# Mutating a minibinder against a bacterial response regulatory domain

A methionine stands out from a helix of the target, a bacterial response regulatory domain-containing protein. Around it lie leucines, prolines and a phenylalanine, with serines and charged residues bordering this nonpolar patch.

Target sequence: MRVLIVEDSDSIVRMIQALMSARGFEVRSAPSGARGLEEAFAWKPHVILLDINLPGSYDGIQVCEKIRADKDIKDTPVIIISAMNDDEVKRRAHEAGATAYYEKPFSPLALLKEIESLQRRSGQW

The binder has 81 residues and faces the site with helices 1 and 4.

Starting binder sequence: SEASRWAREIAWWVAASLGDLDRAEGREIYRRLARLDPENRAEYLRRARALEGPDRPPTEDSAELARVFLKAIEDAYVRFN

Folding the sequences together gives this model.
């Protein structure tokens, strides 16, 4: 099962990667929105963890919108993560088609359990 | 300092994870943060003391999470010392 992390912070990426790899997930990371989209299209992950605050031309809400517009990966679960505790940001994430929203900081174990729950519901990972 | 920035970021994630950690694990993590980031030592030790209560054996999940945090702290300590 494939997990893509689109996040520019090395510390959280390494911690999430370590936890998920220990559970047998395949994990890749991308440090920007543009690189995240390239990897999403090419690798076709089963779930995408997506920070809103990303360097470059695309923020995470725009990345989510582009995923939802693509006929091949439009149904891929997207979990948005954000340091912004703001109802407007949550609304924009929901409107962009995010599957779930986590405010930073969150427990990496709680996130792992969410992903495992998605796997069980799909039966296909 | 670089070490202090790393320690504060790790502490940010640890604080959100306290419900998934055994109290002894949380205390050990904060004591290690105090070593990495002496500038904020008193605050880390205050947080460790706030995790008072009976120690219980860690679960498999809590032990795995604690190892991830402790490794991040140790890697930062080696890098900056």
């Amino acid at each position: 099962m494939r997990v893509l992390i689109v996040e520019d912070s090395d510390s959280i990426v390494r911690m999430i990667q370590a936890l998920m790899s220990a559970r047998g997930f395949e994990v890749r990371s991308a440090p920007s929105g543009a690189r995240g989209l390239e990897e999403a299209f090419a690798w076709k992950p089963h779930v995408i963890l997506l920070d809103i605050n990303l360097p470059g031309s695309y923020d995470g809400i725009q990345v989510c919108e582009k995923i939802r517009a693509d006929k091949d990966i439009k149904d891929t679960p997207v979990i948005i993560i954000s340091a912004m505790n703001d109802d407007e940001v949550k609304r924009r994430a929901h409107e962009a088609g995010a599957t779930a929203y986590y405010e930073k900081p969150f427990s990496p174990l709680a996130l792992l359990k969410e992903i495992e729950s998605l796997q069980r519901r799909s039966g296909q990972w | 300092s670089e070490a202090s920035r790393w320690a504060r970021e790790i502490a940010w994630w640890v604080a959100a994870s306290l419900g998934d950690l055994d109290r002894a694990e949380g205390r050990e993590i904060y004591r290690r943060l105090a070593r990495l980031d002496p500038e904020n030592r008193a605050e880390y030790l205050r947080r460790a003391r706030a995790l008072e209560g009976p120690d219980r054996p860690p679960t498999e999940d809590s032990a795995e999470l604690a190892r991830v945090f402790l490794k991040a702290i140790e890697d930062a300590y080696v890098r900056f010392n």

All structures and binding changes described here are computational predictions, not experimental observations. Each candidate is made from the best design so far and compared with it. Mutations are always in the binder.

## Candidate 1: Trp6Phe

Binder Trp6, on helix 1, rests against target Ser11. If you try Trp6Phe, what outcome for binding do you anticipate?

Result: Essentially no predicted change. Phe6 still meets target Ser11, and binder Ile10 picks up target Met15. The smaller ring seems an adequate substitute, but the mutation is not carried forward.

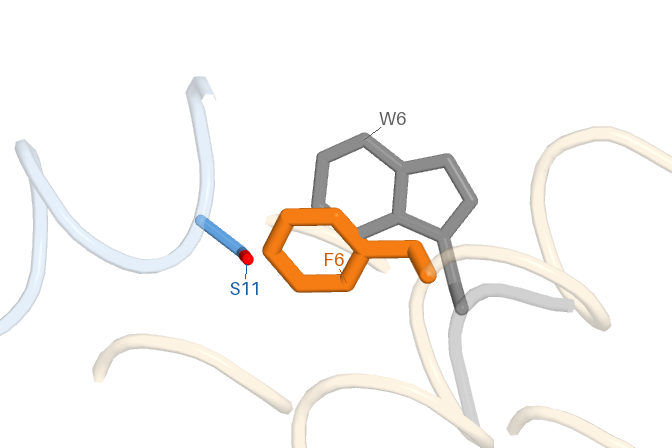
Trp6Phe beside target Ser11, with the old side chain gray, the new one orange and the target blue. The close-ups each come from a single predicted structure, whose polar contacts are dashed; the discussion ignores those that don't recur across predictions.

## Candidate 2: Val68Met

Binder Val68, on helix 4, sits among target Met15, Ala18 and Leu19. How would you rate Val68Met for binding?

Result: Harmful, the prediction says, so valine stays. Methionine keeps target Met15 and Leu19 and reaches Pro108, but loses Ala18. A long, flexible chain may fit here less neatly than compact valine.

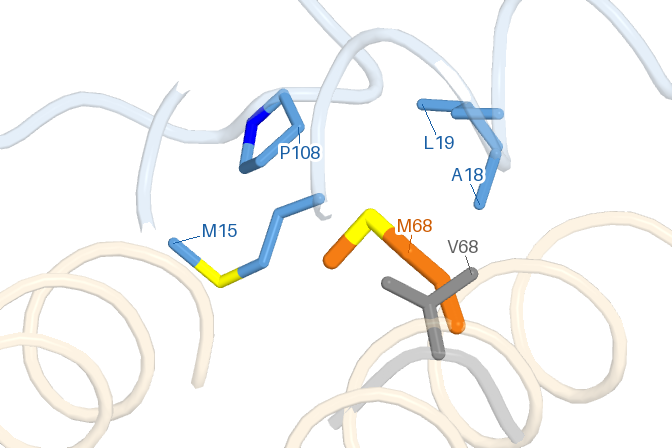
Val68Met with target Met15, Ala18, Leu19 and Pro108.

## Candidate 3: Asp20Val

Binder Asp20, on helix 1, hydrogen-bonds to target Ser107 and touches Leu109. Does the Asp20Val variant retain less affinity than the best design so far?

Result: Yes, it is predicted to retain far less, and is dropped. No reliable bound arrangement emerges. Valine's side chain cannot accept a hydrogen bond from the serine, which may explain the loss.

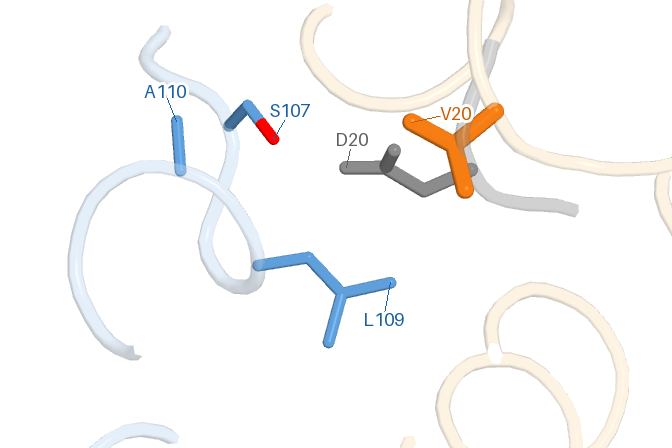
Asp20Val with target Ser107, Leu109 and Ala110.

## Candidate 4: Asp20Asn

The same binder aspartate, partner to target Ser107, now becomes an amide of similar shape. What do you anticipate for binding with Asp20Asn?

Result: A large predicted decline, with the binder's placement uncertain. Asparagine can hydrogen-bond but, like valine, is uncharged, suggesting that the carboxylate itself matters. Asp20 stays.

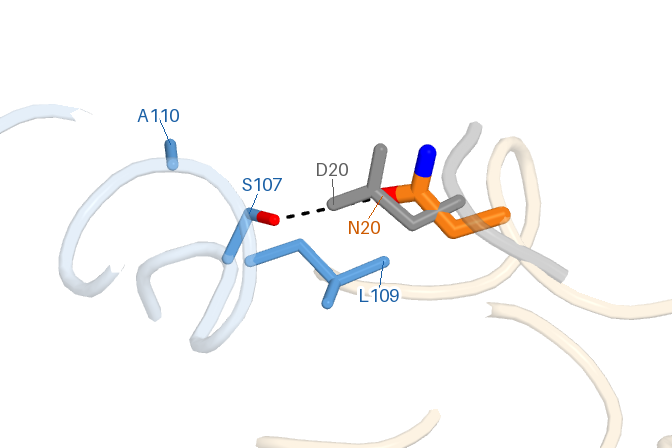
Asp20Asn with target Ser107, Leu109 and Ala110.

## Candidate 5: Ala16Ser + Ser17Gln + Asp20Pro

Along binder helix 1, Ala16 touches target Pro105 and Phe106, while Ser17 and Asp20 meet target Ser107. How would you rate putting serine, glutamine and proline in their places?

Result: Very harmful, by prediction, and not kept. The complex has no dependable geometry. Proline removes the carboxylate and tends to disrupt helices, although its effect is not separated from the others.

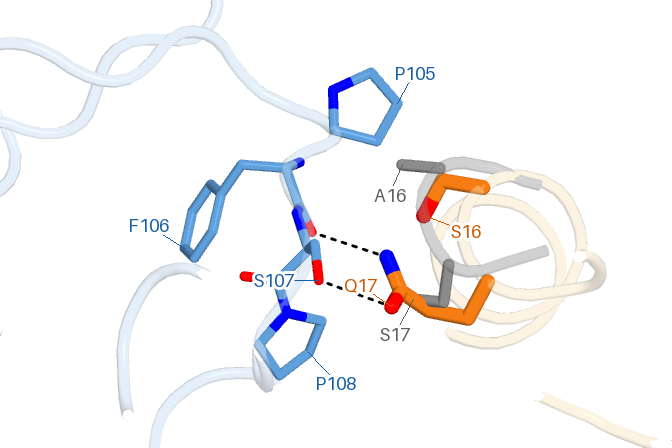
Ser17Gln + Ala16Ser with target Pro105, Phe106, Ser107 and Pro108.

## Candidate 6: Ser17Thr + Asp61Glu + Leu65Tyr

Binder Ser17 touches target Ser107. On helix 4, Asp61 forms salt bridges with target Arg23 and Lys113, and Leu65 lies against target Pro108. Does this variant retain less affinity than the best design so far?

Result: Yes, far less is predicted, and it is set aside. There are no trustworthy contacts to inspect. Threonine and glutamate are conservative replacements, so the bulky tyrosine is a plausible but unproven cause.

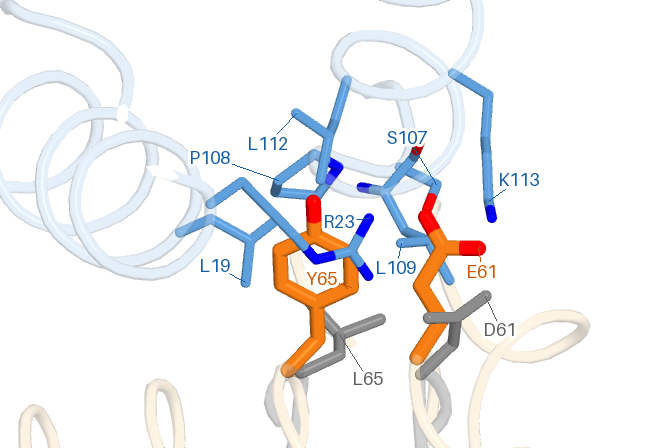
Leu65Tyr + Asp61Glu, laid onto the earlier design's pose, with target Arg23, Pro108, Leu109 and Lys113.

## Candidate 7: Val68Leu

Leucine adds a carbon where binder Val68 meets target Met15, Ala18 and Leu19. If you try Val68Leu, what happens to binding?

Result: A predicted decline. Leucine holds on to target Leu19 but loses Met15 and Ala18. Shape apparently counts as well as hydrophobicity, and valine remains.

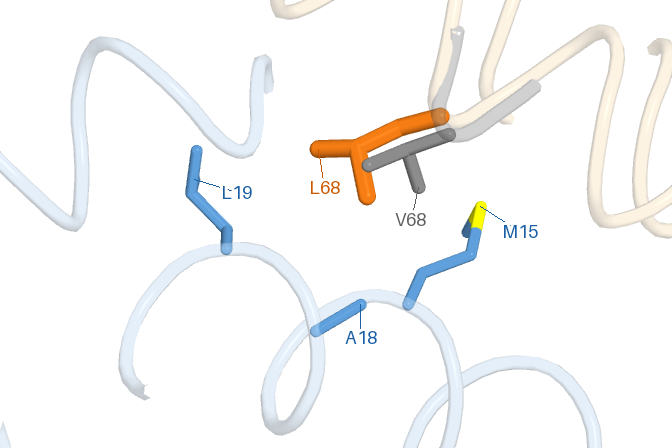
Val68Leu with target Met15, Ala18 and Leu19.

## Candidate 8: Glu9Asn + Asp20Thr + Leu65Tyr

Binder Glu9, on helix 1, hydrogen-bonds to target Ser9 and Ser11. Binder Asp20 does likewise to target Ser107, and Leu65 covers target Pro108. How would you rate this combination?

Result: Very harmful to predicted binding, so it is discarded. The binder cannot be placed with confidence. That agrees with the single mutations of Asp20, though the other changes may contribute.

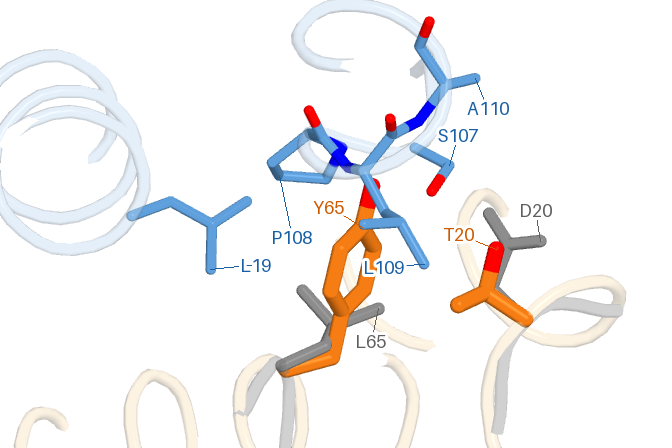
Leu65Tyr + Asp20Thr, laid onto the earlier design's pose, with target Leu19, Ser107, Pro108 and Leu109.

## Candidate 9: Ala16Leu + Leu65Phe + Phe69Ile

Binder Ala16 lies against target Pro105 and Phe106. On helix 4, Leu65 and Phe69 share target Pro108, with Phe69 also reaching target Met15. Does this variant retain less affinity than the best design so far?

Result: Yes, its computed affinity is far lower, and it is rejected. No clear binding mode appears. All the replacements are nonpolar, which points tentatively to poor fit.

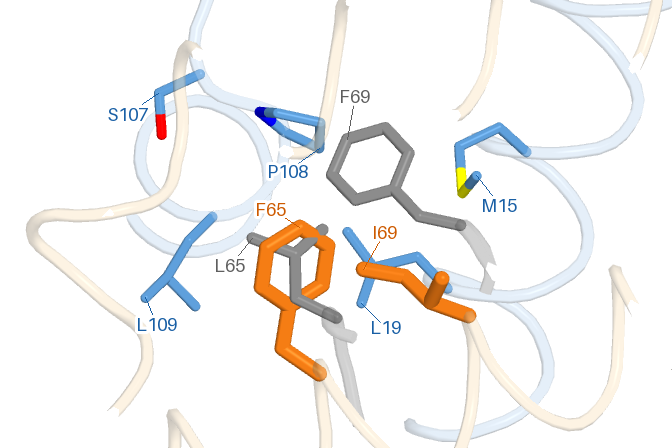
Leu65Phe + Phe69Ile with target Met15, Leu19, Pro108 and Leu109.

## Candidate 10: Ala16Met + Asp61Asn + Glu64Asn

Binder Ala16 faces target Pro105 and Phe106. Binder Asp61 and Glu64 pair with target Arg23, and Asp61 also with target Lys113. What do you anticipate from enlarging the alanine and neutralizing these acids?

Result: A steep predicted decline, and nothing is kept. The bound position is unresolved. Lost charge pairing, the longer side chain at position 16, or both could be responsible.

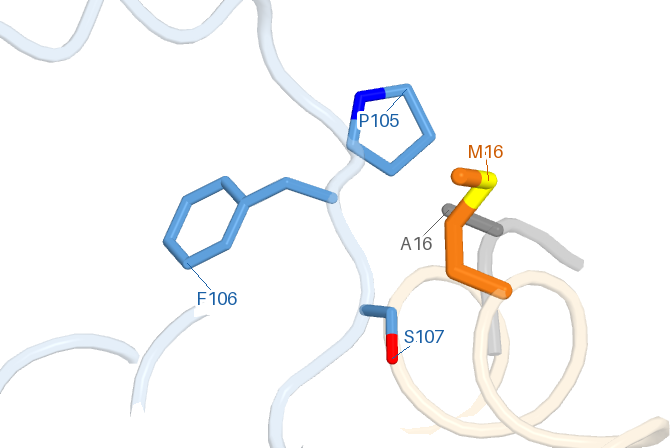
Ala16Met with target Pro105, Phe106 and Ser107.

## Candidate 11: Trp12Val + Trp13Ile + Val68Phe

On binder helix 1, Trp12 and Trp13 lean on target Lys104 and Pro105, and Trp13 extends to target Ile12, Met15 and Phe106. Binder Val68 meets target Met15, Ala18 and Leu19. How would you rate these mutations together?

Result: Very harmful in the prediction, with no credible docked structure, so none is adopted. Smaller branched residues may leave gaps along helix 1, while phenylalanine may crowd helix 4.

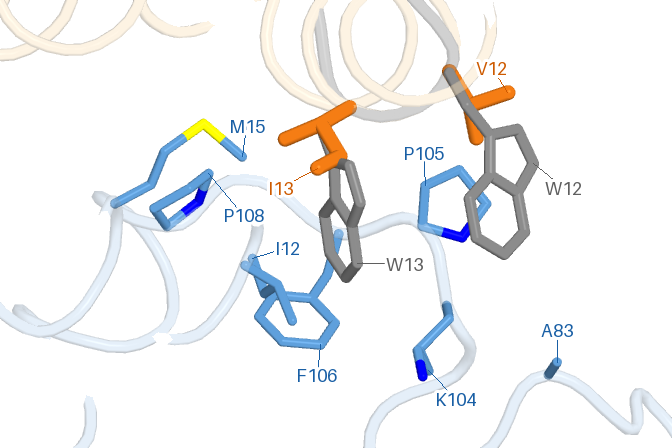
Trp13Ile + Trp12Val, laid onto the earlier design's pose, with target Ile12, Met15, Lys104, Pro105 and Phe106.

## Candidate 12: Ala16Glu + Leu65Met + Val68Ile

Binder Ala16 touches target Pro105 and Phe106, Leu65 touches target Pro108, and Val68 touches target Met15, Ala18 and Leu19. Does this variant retain less affinity than the best design so far?

Result: Yes, far less is expected, and the starting design stands. The binder's orientation is uncertain. Placing a charge against a nonpolar stretch of loop could be costly, but no mutation is isolated.

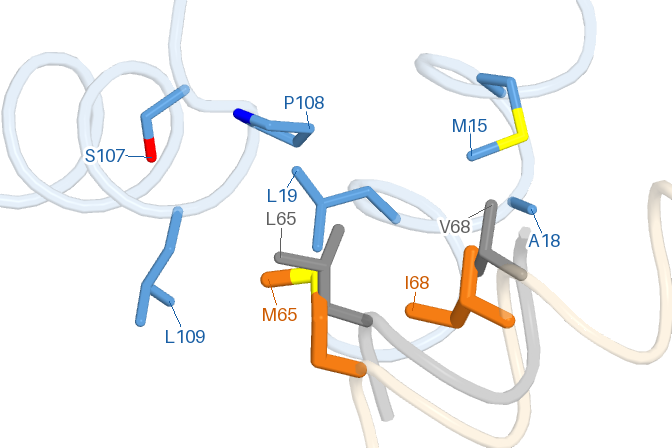
Val68Ile + Leu65Met with target Met15, Ala18, Leu19 and Pro108.

## Candidate 13: Trp12Arg + Trp13Tyr + Ala72Val

Binder Trp12 rests on target Lys104 and Pro105, and Trp13 spans from that loop to target Ile12 and Met15. Ala72, on helix 4, also touches target Met15. If you try these mutations, what outcome do you anticipate?

Result: A predicted improvement, and all three are carried forward. Tyr13 keeps the tryptophan's partners, Arg12 retains target Pro105, and Val72 touches target Arg14 as well as Met15. Preserving a ring at 13 while filling more space at 72 may help, but the credit belongs to the set.

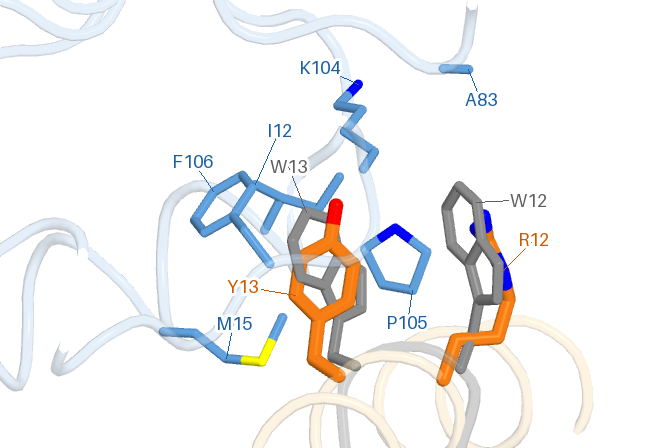
Trp13Tyr + Trp12Arg with target Ile12, Met15, Lys104, Pro105 and Phe106.

## Candidate 14: Glu9Lys + Ser17Arg + Leu65Glu

Binder Glu9 hydrogen-bonds to target Ser9 and Ser11, Ser17 just grazes the region around target Ser107, and Leu65 covers target Pro108. How would you rate these changes of charge?

Result: Very harmful to modelled binding, and not retained. The binder shifts: Lys9 hydrogen-bonds to target Ser9 but not Ser11, Arg17 touches target Ser107, and Glu65 leaves target Pro108 to hydrogen-bond with Ser107. The new polar contacts probably cannot replace the lost nonpolar packing.

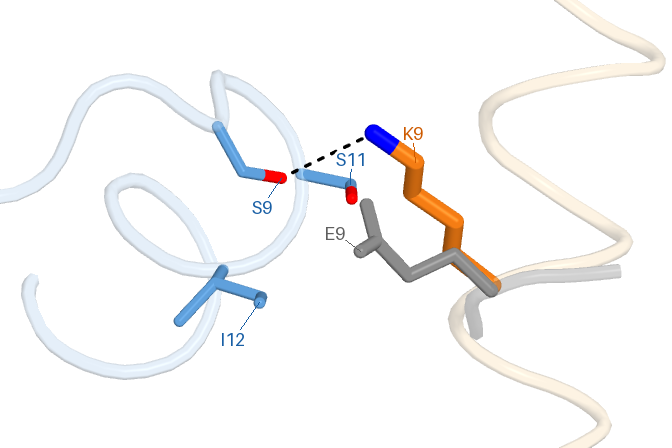
Glu9Lys with target Ser9, Ser11 and Ile12.

## Candidate 15: Val68Phe

Binder Val68, still against target Met15, Ala18 and Leu19, becomes phenylalanine with no accompanying mutation. Does this variant retain less affinity than the best design so far?

Result: Yes, far less by prediction, so valine stays. The ring keeps those partners and adds target Pro108, but helix 1 loses its hydrogen bond to target Ser9 and some packing against target Lys104 and Phe106. As with methionine and leucine, a larger residue seems to fit poorly.

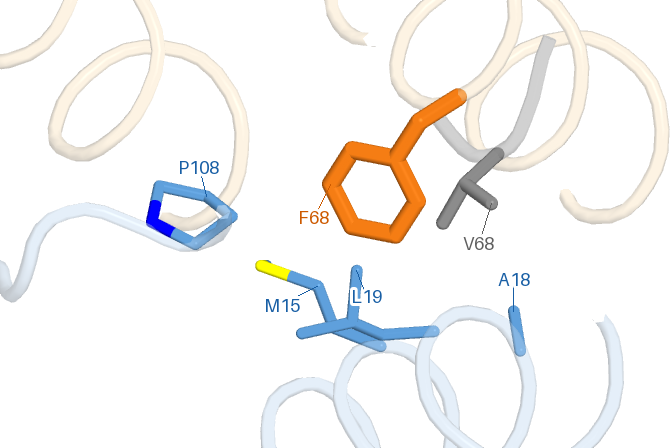
Val68Phe with target Met15, Ala18, Leu19 and Pro108.

## Candidate 16: Trp6Phe

In the best design so far, binder Trp6 lies against target Asp10, Ser11 and Arg14. What do you anticipate from Trp6Phe in this setting?

Result: An improvement in predicted binding, and Phe6 is carried forward. It keeps the same partners. Elsewhere, binder Ile10 gains target Ser11 and binder Arg79 gains target Arg14, while some packing with target Leu19, Lys104 and Phe106 is lost. These trades do not clearly explain the gain, but the contrast with candidate 1 suggests that the surrounding sequence matters.

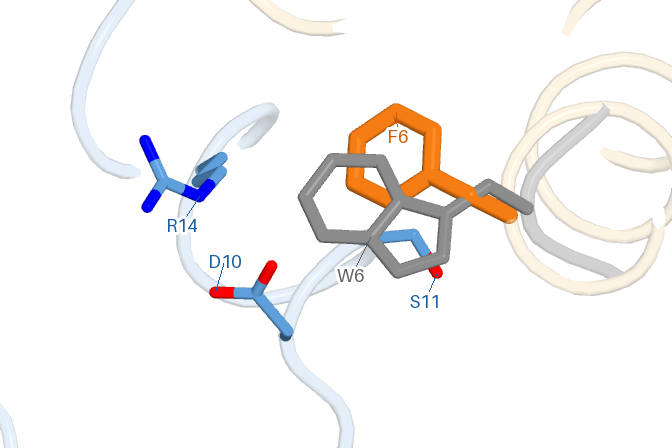
Trp6Phe with target Asp10, Ser11 and Arg14.

## Candidate 17: Glu2Arg + Arg56Lys + Glu64Phe

Binder Glu2, on helix 1, and Arg56, in a loop, make no lasting contact with the target. Glu64, on helix 4, forms a salt bridge with target Arg23. How would you rate this combination?

Result: Beneficial, the prediction says, and all three are carried forward. Phe64 nestles among target Leu19, Ala22, Arg23 and Leu112. The salt bridges from binder positions 61 and 64 to target Arg23 disappear, and binder Phe69 leaves target Met15. Broader nonpolar packing at 64 plausibly outweighs these losses, though Glu64Phe is not tested alone.

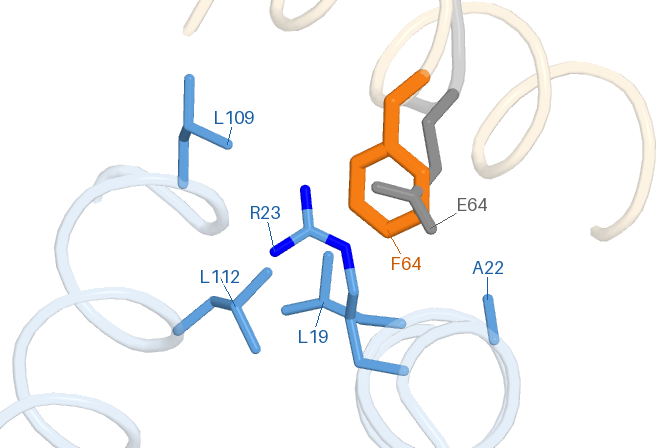
Glu64Phe with target Leu19, Ala22, Arg23, Leu109 and Leu112.

## Candidate 18: Phe6Thr + Arg12Tyr + Phe64Gln

Binder Phe6 touches target Asp10, Ser11 and Arg14, Arg12 touches target Pro105, and Phe64 covers the patch around target Leu19 and Leu112. Does this variant retain less affinity than the best design so far?

Result: Yes, far less is predicted, and it is dropped. Thr6 keeps only target Ser11, Tyr12 stays on target Pro105, and Gln64 exchanges its packing for a hydrogen bond to target Arg23. The binder shifts, and its Ser17 replaces Asp20 in hydrogen-bonding to target Ser107. Losing the phenylalanines' packing is a likely contributor.

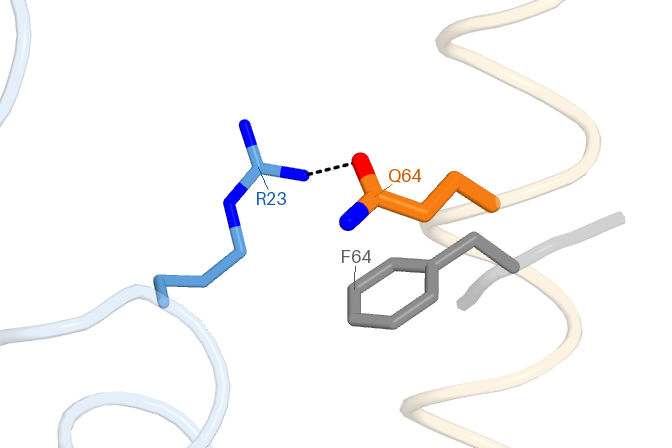
Phe64Gln with target Arg23, the old binder laid onto the new pose.

## Candidate 19: Phe6Asp + Ala16Tyr + Arg79Glu

Binder Phe6 meets target Asp10, Ser11 and Arg14, and Ala16 meets target Pro105. Arg79, on helix 4, forms a salt bridge with target Asp10 but sits near the like charge of target Arg14. What outcome do you anticipate from these mutations?

Result: A predicted decline, so none is kept. Asp6 and Glu79 form salt bridges with target Arg14, and Tyr16 lies along target Pro105, Phe106 and Ser107. Exposed charge pairs may not repay the loss of the ring at 6 and of the pairing with target Asp10, though the contacts leave the cause open.

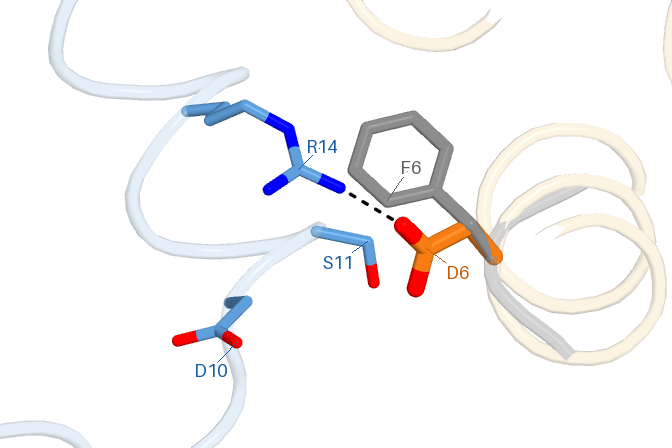
Phe6Asp with target Asp10, Ser11 and Arg14.

## What this target wants from a binder

Candidate 17 is the overall best, and is predicted to bind far better than the start. It carries Glu2Arg + Trp6Phe + Trp12Arg + Trp13Tyr + Arg56Lys + Glu64Phe + Ala72Val.

Final binder sequence: SRASRFAREIARYVAASLGDLDRAEGREIYRRLARLDPENRAEYLRRARALEGPDKPPTEDSAFLARVFLKVIEDAYVRFN

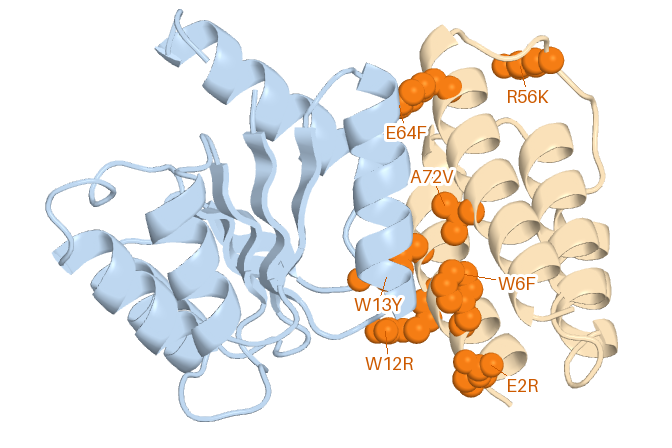
The final complex, with the target pale blue, the binder pale orange and side chains that differ from the start as orange spheres.

On binder helix 1, the predictions favor phenylalanine at 6, against target Asp10, Ser11 and Arg14, and an aromatic residue at 13, linking target Ile12 and Met15 to Pro105 and Phe106. The clearest polar preference is aspartate at 20, hydrogen-bonded to target Ser107, where even asparagine fares far worse.

On helix 4, they favor compact valine at 68, against target Ala18 and Leu19, and phenylalanine at 64, over target Leu19, Ala22, Arg23 and Leu112. The best design also keeps Leu65 on target Pro108 and Asp61 paired with target Lys113, along with Glu9 and Ala16 on helix 1. Evidence for these four, and for positions 13 and 64, comes only from combined mutations.

The predictions argue against removing the carboxylate at binder position 20 or enlarging 68 and, less directly, against polar replacements for the nonpolar side chains at 6, 64 and 65. They favor a close fit across both helices over extra contacts at any one position.